# Mutations in a nanobody designed against a PqqD family protein

The target is a PqqD family protein from a Gammaproteobacteria bacterium.

Target sequence: MTSITLDDKPLKNDACRMEELDDEILLYHPGNNKTLYINKSASIIWQLCTGEQTVADIISLIKDAYPAQPDDLEQDVIATLTELKDNDAVTMH

Starting nanobody, numbered sequentially along the chain: QVQLQESGGGLVQAGGSLRLSCAKSGRTFRTEFLGWFRQAPGKEREFVAAILWIPDFTNYADSVKGRFTILRDKGMNTAYLQMNSLEPEDTAVYYCAARQLNKSTGELPHFWGQGTQVTVSS

Predicted complex (target, then binder):
């Protein structure tokens, strides 16, 4: 089942709270009382999920802000969004 | 239509400081990306610094980390590049760039300024 496309507009779950503790980033989901440990890249991707920009736009913004990104950035962003979606941290629109 | 104009360039001795400004005119929209780039004679344009429209995001090229700071007026149409401890290798034309989502078309185009010359003498 294919769930994420470049034209999807991910929207972060406003109920989730992001906290930074001892160089770790936590994304707390109060609806299911789960904590997701994410890296800096995932936190950036999550914060860019405004519901107004596509997955392709998010990839493009990261390329501009981090021009030394590896060749597989698209795969990494999609994998990150898939994990976030699976944990109810984002919805696709 | 968004227009960008850089200012604040000039001639400075090594070890000195300059502050570049990038004034954005036109519509007052959220800017998804704002960055500084530079191009020295005979070289490709290179990334210097960027802000994304997310809390506390800035990124810098390794060559300028600790010496340059990108700043933006709160809710204003001006961004800055504070350049300290300048070296002759920083000599270049500096460009600001912005990206702004056009909600009518879904496009996220780049807008570029005309550039401002920075020359660092040894």
């Amino acid at each position: 089942m294919t769930s994420i496309t470049l034209d999807d507009k991910p929207l972060k779950n406003d109920a989730c709270r992001m906290e930074e503790l001892d160089d770790e980033i936590l994304l707390y989901h109060p609806g299911n009382n789960k904590t997701l440990y994410i890296n800096k890249s995932a936190s950036i991707i999550w914060q860019l999920c405004t519901g107004e920009q596509t997955v392709a736009d998010i990839i493009s913004l990261i390329k501009d802000a981090y021009p030394a990104q590896p060749d597989d950035l698209e795969q990494d962003v999609i994998a990150t969004l898939t994990e976030l979606k699976d944990n109810d941290a984002v919805t696709m629109h | 239509q968004v227009q960008l104009q850089e200012s604040g360039g000039g001639l400075v001795q090594a070890g000195g400081s300059l502050r570049l400004s990038c004034a954005k005119s036109g519509r007052t929209f959220r800017t998804e990306f704002l960055g500084w780039f530079r191009q020295a004679p005979g070289k490709e344009r290179e990334f210097v610094a960027a802000i994304l429209w997310i809390p506390d995001f800035t990124n810098y090229a390794d060559s300028v980390k600790g010496r340059f700071t990108i700043l933006r007026d709160k809710g204003m149409n001006t961004a800055y590049l504070q350049m300290n401890s300048l070296e002759p290798e920083d000599t270049a034309v500096y460009y600001c760039a912005a990206r702004q989502l056009n909600k009518s078309t879904g496009e996220l185009p780049h807008f570029w300024g005309q550039g401002t010359q920075v020359t660092v003498s040894s």

All structures and binding outcomes here are computational predictions, not measurements.

Design 1. Leu101Pro, in the binder's CDR3, makes predicted binding much weaker than in the starting design. Leu101 rests against target Glu52, whereas the mutant cannot be placed reliably on the target. Proline has less reach and restricts the backbone, so it may distort the loop.

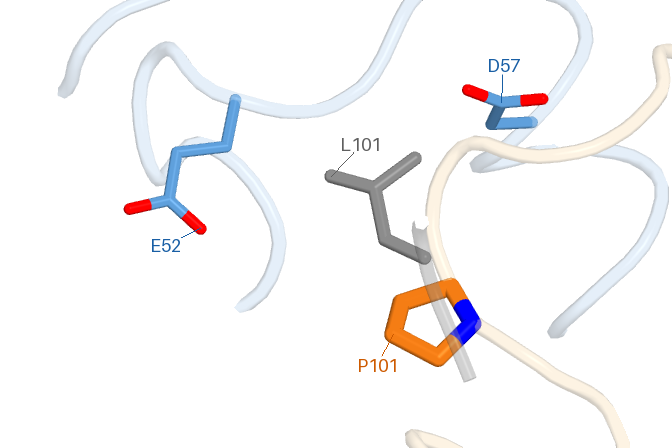
Leu101Pro near target Glu52 and Asp57, with the old side chain gray, the new one orange and target residues blue. Throughout, dashed lines are the polar contacts of just the one model drawn; the text goes by what most predictions agree on, which may be fewer bonds.

Design 2. Pro55Ala and Phe57Asp in CDR2, with Leu101Trp in CDR3, are expected to hurt greatly relative to the start. Originally, binder Pro55 grazes target Gln47, Phe57 covers target Ile44, Ala65 and Tyr66, and Leu101 meets target Glu52. No dependable complex emerges, so the loss cannot be traced to one mutation.

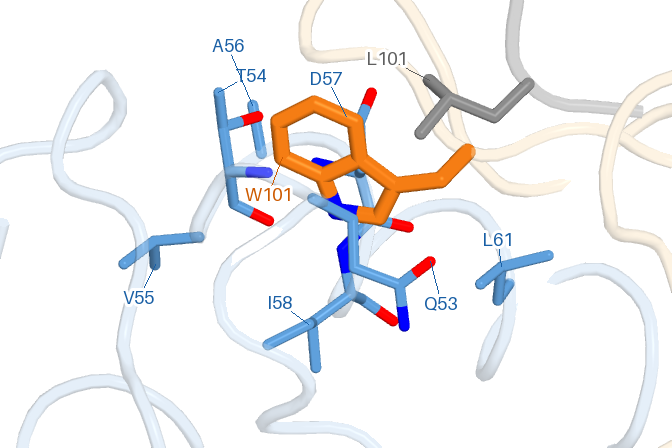
Leu101Trp, overlaid on the earlier pose, near target Gln53, Asp57 and Leu61.

Design 3. With Leu52Met, Phe57Asn and Asn59Tyr, all in CDR2, predicted binding is much weaker than at the start. Besides Phe57, they replace Leu52, which touches target Leu48 and Ala65, and Asn59, which hydrogen-bonds to the backbone of target Ala65. Changing these neighbours together may spoil the loop's fit, though the new binding geometry is uncertain.

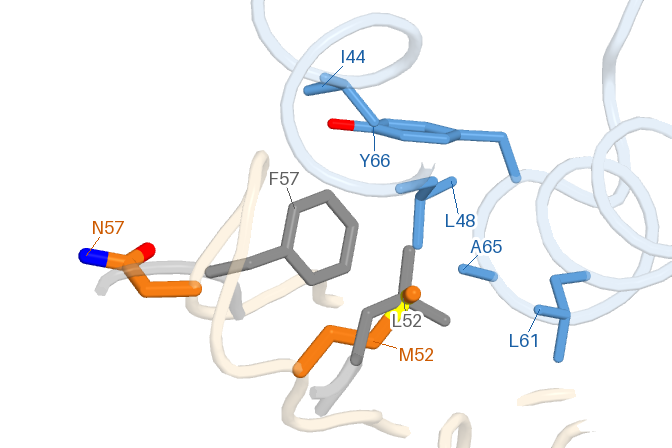
Phe57Asn and Leu52Met, overlaid on the earlier pose, near target Ile44, Leu48, Ala65 and Tyr66.

Design 4. Glu32Leu in CDR1, Ile54Glu in CDR2 and Leu101Trp strengthen predicted binding, making this the best design so far. Leu32 keeps the contact with target Leu61 and adds Gln53, while Trp101 extends from target Glu52 onto Gln53. Ile54 lay against target Ile44 and Gln47, but Glu54 only brushes target Leu48. Binder Phe57 gains target Lys40 and loses Ala65, and binder Leu52 loses target Leu48. Removing a charge beside nonpolar Leu61 and adding a broad ring plausibly help, though neither effect is isolated. All three mutations carry forward.

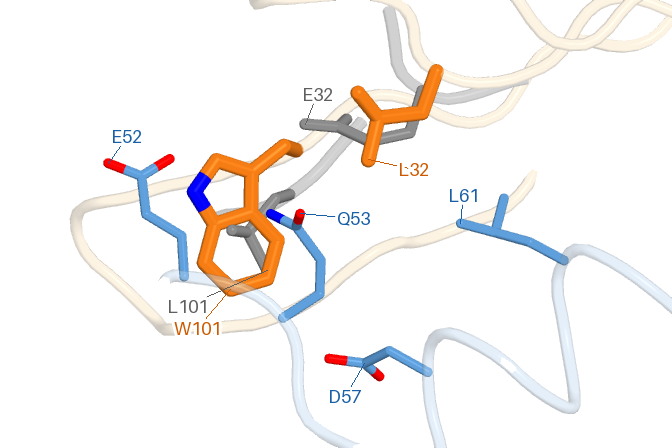
Leu101Trp and Glu32Leu with target Glu52, Gln53, Asp57 and Leu61.

Design 5. Phe33Gly in CDR1, Phe57Asp, and Arg99Lys in CDR3 leave predicted binding far weaker than in design 4, with no reliable placement. Phe33 lay over target Asp64 and Ala65, and Phe57 over target Lys40 and Ile44. Arg99 hydrogen-bonded to target Ser60 and formed a salt bridge with Asp64. Glycine may leave a gap at position 33, but its share of the loss is unknown.

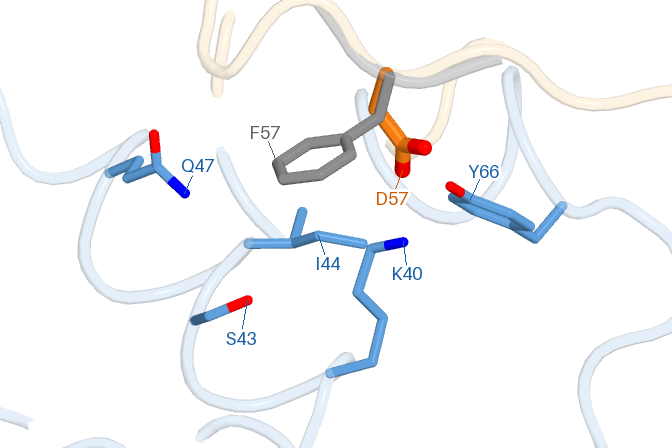
Phe57Asp, overlaid on the earlier pose, near target Lys40, Ile44 and Tyr66.

Design 6. The CDR2 mutations Ala50Met, Pro55Ala and Phe57Asp are expected to hurt severely. In design 4, binder Ala50 sits against target Ala65, and Pro55 against target Gln47 and Leu48. Methionine may be too large for its site, but the modelled complex is too uncertain to show this.

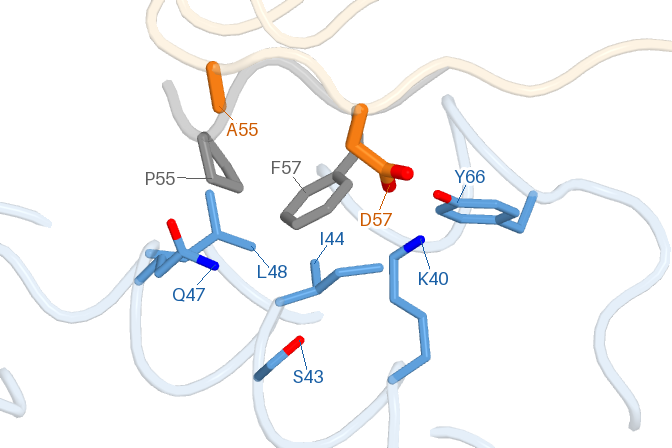
Phe57Asp and Pro55Ala, overlaid on the earlier pose, near target Lys40, Ile44, Gln47 and Leu48.

Design 7. Trp101Thr alone gives much weaker predicted binding than design 4. Tryptophan spans target Glu52 and Gln53, whereas threonine scarcely reaches Gln53, and binder Arg99 also loses a hydrogen bond to target Ser60. The position appears to need a large side chain that can lie along these long polar residues.

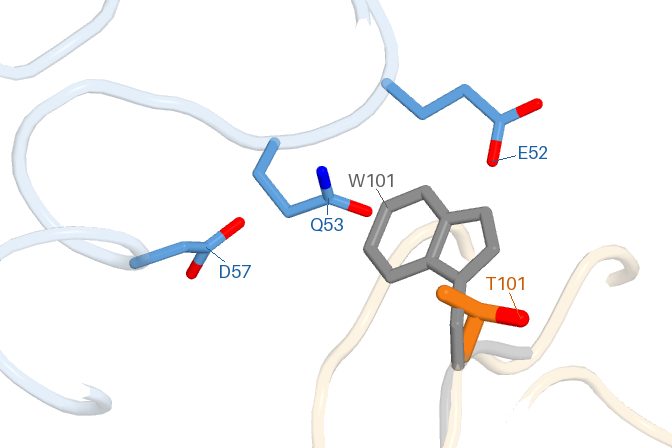
Trp101Thr with target Glu52, Gln53 and Asp57.

Design 8. Leu32Phe, Phe33Tyr and Phe57Tyr sharply weaken predicted binding relative to design 4. Each position keeps its partners, while Tyr33 adds a hydrogen bond to the backbone of target Asp64 and Tyr57 adds one to target Tyr66. The contacts do not explain the loss, and added hydrogen bonds evidently guarantee no gain.

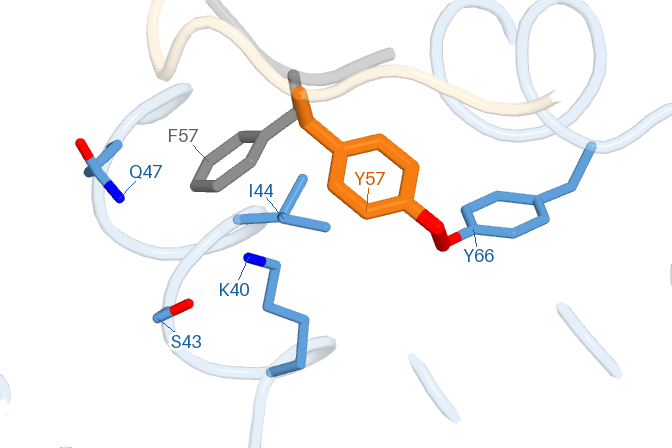
Phe57Tyr with target Lys40, Ile44 and Tyr66.

Design 9. With Phe33Leu, Thr58Pro in CDR2 and Trp101Leu, predicted binding is weaker than in design 4. Leu33 retains target Asp64 and Ala65 and adds Leu61. Pro58 skims target Tyr66, where threonine had no lasting contact. Leu101 keeps target Glu52 but gives up Gln53, a possible contributor in view of design 7.

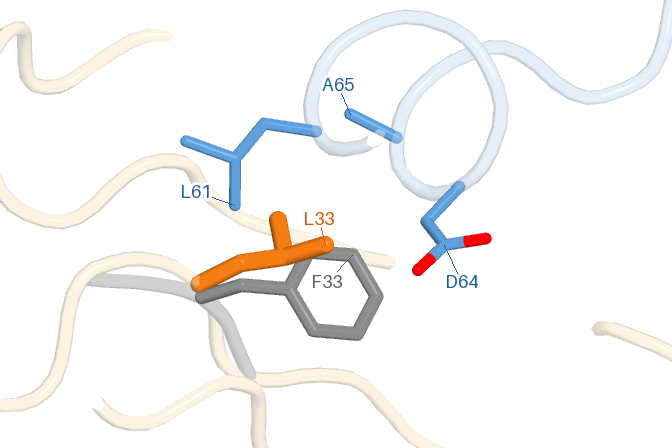
Phe33Leu with target Leu61, Asp64 and Ala65.

Design 10. Phe57Asp alone is expected to help, and this replaces design 4 as the best design so far. Phenylalanine simply lay against target Lys40 and Ile44. Aspartate keeps the Ile44 contact, forms a salt bridge with Lys40 and hydrogen-bonds to target Tyr66, suggesting that a negative charge suits this site. The losses in designs 5 and 6 therefore seem to arise from the accompanying mutations or the combinations.

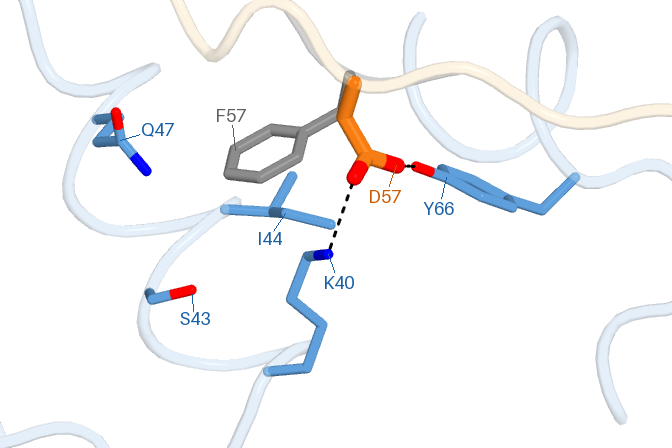
Phe57Asp with target Lys40, Ile44 and Tyr66.

Design 11. Adding Ala50Met, Pro55Ala and Arg99Lys to design 10 makes predicted binding much weaker. Beforehand, Ala50 meets target Ala65, Pro55 meets target Ile44, Gln47 and Leu48, and Arg99 engages target Ser60, Leu61 and Asp64. The mutant finds no convincing orientation, leaving the cause unresolved.

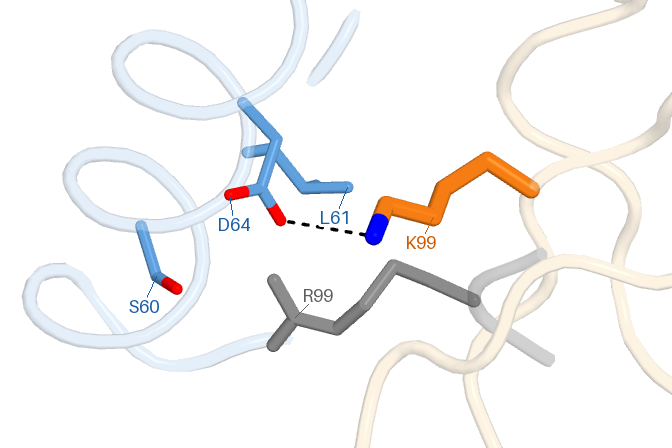
Arg99Lys with target Ser60, Leu61 and Asp64.

Design 12. Thr28Gly in CDR1, with Ala50Met and Pro55Ala, is expected to hurt greatly compared with design 10. Position 28 has no persistent target contact before or after. Met50 still touches target Ala65, while Ala55 keeps only target Gln47. Either extra bulk at 50 or reduced packing at 55 could contribute.

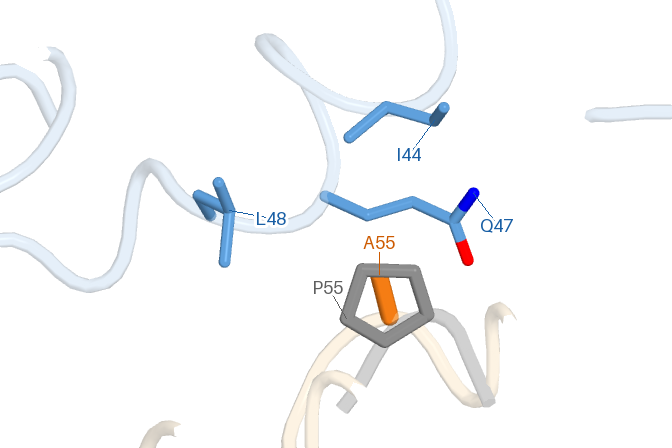
Pro55Ala with target Ile44, Gln47 and Leu48.

Design 13. Arg99Lys alone leaves predicted binding essentially unchanged, so design 10 remains the best design so far. Like arginine, lysine hydrogen-bonds to target Ser60, touches Leu61 and pairs with Asp64, suggesting that either cation serves. Binder Asp57 loses target Ile44 and binder His110 loses its hydrogen bond to target Asp64, without evident net cost.

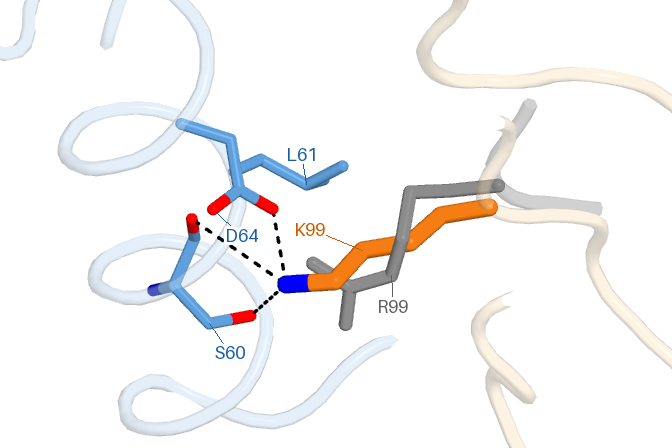
Arg99Lys beside target Ser60, Leu61 and Asp64.

Design 14. With Arg99Tyr, predicted binding is far weaker than in design 10, and no trustworthy complex is obtained. Tyrosine cannot replace the salt bridge to target Asp64. Since lysine is tolerated, the site probably needs a positive charge on a flexible chain.

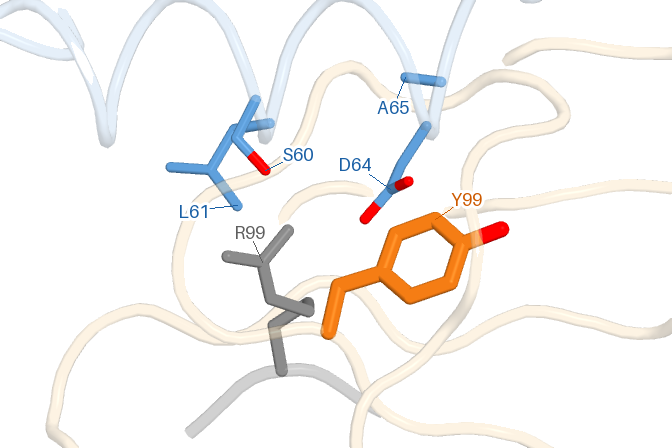
Arg99Tyr, overlaid on the earlier pose, near target Ser60, Leu61, Asp64 and Ala65.

Design 15. Ala50Met by itself is expected to hurt severely relative to design 10. Methionine keeps target Ala65 and reaches Tyr66, but binder Leu52 loses contact with target Leu61. The larger side chain may displace neighbouring packing, which could also account for much of the loss in designs 6, 11 and 12.

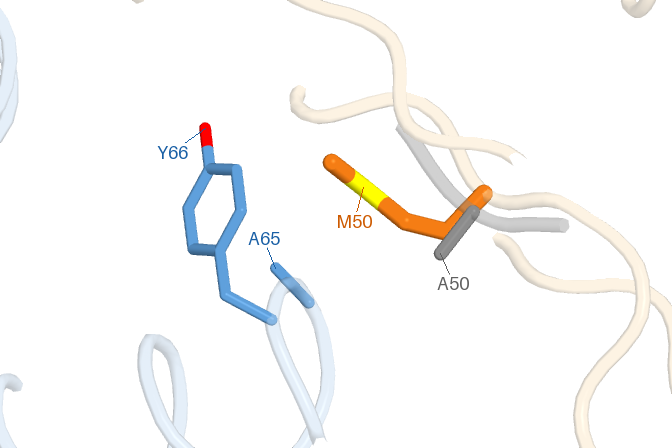
Ala50Met with target Ala65 and Tyr66.

Design 16. Arg30Trp in CDR1, with Arg99Tyr and Leu108Ile in CDR3, greatly weakens predicted binding against design 10. The arginines formed salt bridges with target Glu52 and Asp64, respectively, and Leu108 rested on target Asp57 and Leu61. The new arrangement is undetermined, and because Arg99Tyr is damaging alone, the other two mutations cannot be judged.

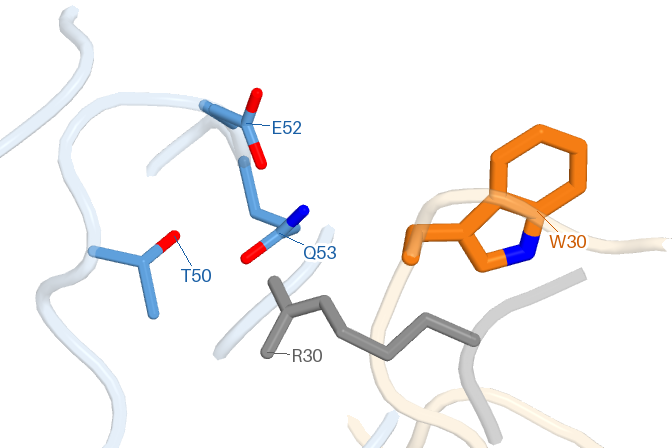
Arg30Trp, overlaid on the earlier pose, near target Thr50, Glu52 and Gln53.

Design 17. Pro55Ala, Arg99Lys and the CDR3 mutation Ser104Arg give stronger predicted binding than design 10, and all carry forward in the best design so far. Ala55 keeps target Ile44 and Gln47 but releases Leu48, which binder Leu52 now touches, and binder Glu54 gains target Thr50. Lys99 preserves the bonds to target Ser60 and Asp64, although binder His110 loses its bond to Asp64. Neither residue at 104 contacts the target consistently. Since Arg99Lys alone is neutral, CDR2 repacking or longer-range attraction between Arg104 and the acidic target surface may explain the gain.

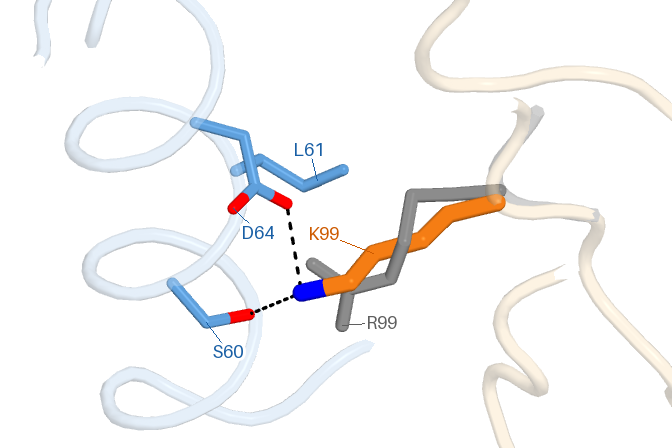
Arg99Lys near target Ser60, Leu61 and Asp64.

Design 18. Thr58Pro is expected to hurt compared with design 17. Threonine's glancing contact with target Tyr66 disappears, and binder framework residue Phe47 loses target Ala65. Binder Asp57 trades packing against Tyr66 for a backbone hydrogen bond, while binder Leu52 gains target Ile62. These scattered shifts suggest that proline alters the local backbone.

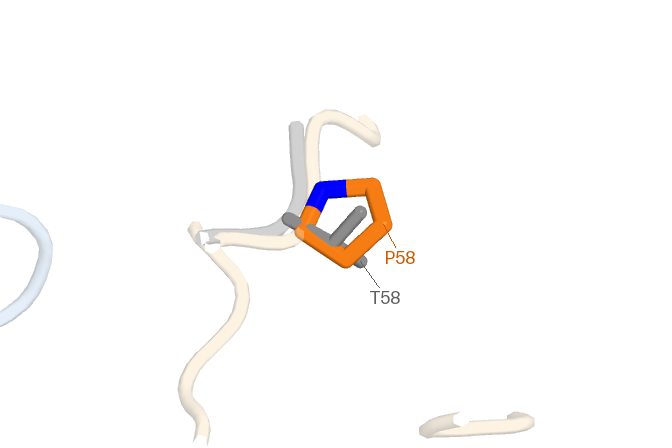
Thr58Pro, with no target residue close enough to be drawn.

Design 19. With Arg30Tyr, Asp57Ser and Asn59Ser, predicted binding is much weaker than in design 17, and the binder has no well-defined placement. The mutations remove the charges paired with target Glu52 and Lys40, along with the amide bonded to the backbone of target Ala65. Any of these losses could contribute.

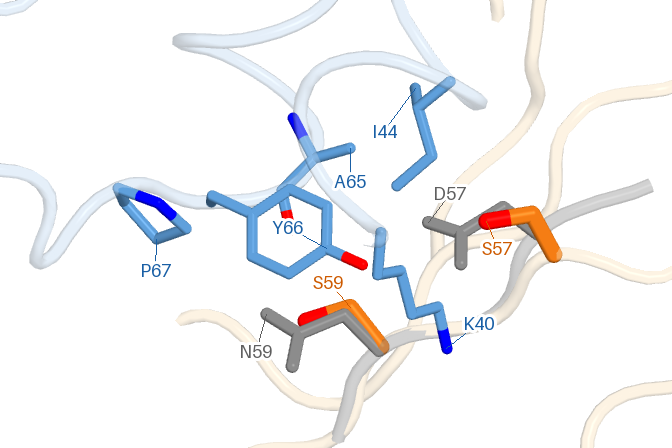
Asp57Ser and Asn59Ser, overlaid on the earlier pose, near target Lys40, Ile44, Ala65 and Tyr66.

Design 17 is the best overall, with a confidently modelled interface and far stronger predicted binding than the start. It carries Glu32Leu, Ile54Glu, Pro55Ala, Phe57Asp, Arg99Lys, Leu101Trp and Ser104Arg.

Final sequence: QVQLQESGGGLVQAGGSLRLSCAKSGRTFRTLFLGWFRQAPGKEREFVAAILWEADDTNYADSVKGRFTILRDKGMNTAYLQMNSLEPEDTAVYYCAAKQWNKRTGELPHFWGQGTQVTVSS

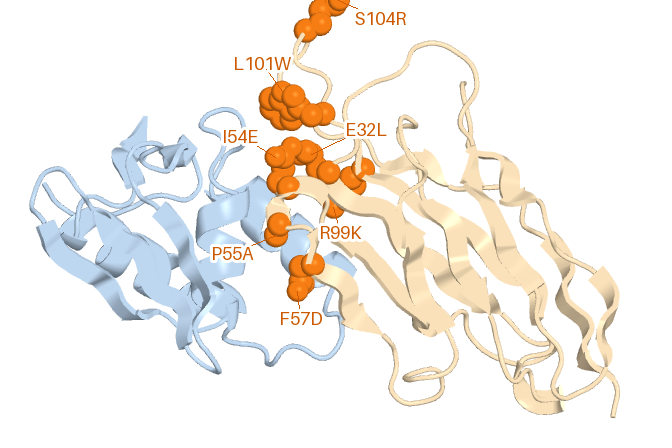
The final complex, with the target pale blue, the binder pale orange and side chains that differ from the start as orange spheres.

The predictions favor a binder that covers the target's nonpolar helical surface and matches the charges around it. Binder Leu32, Phe33, Phe47, Ala50, Leu52, Ala55 and Leu108 together cover target Ile44, Leu48, Leu61 and Ala65. Single mutations give the clearest preferences: aspartate at binder position 57 for target Lys40 and Tyr66, lysine or arginine at 99 for target Ser60 and Asp64, a broad side chain such as tryptophan at 101 for target Glu52 and Gln53, and a small residue at 50 opposite target Ala65. Binder Arg30 pairs with target Glu52, and binder Asn59 bonds to the backbone of target Ala65, though neither is tested alone.

The predictions disfavor added bulk at binder position 50, an uncharged ring at 99, a short side chain at 101, and proline at 58 or 101. Enlarging positions 32, 33 and 57 together is also expected to hurt, even when it adds hydrogen bonds.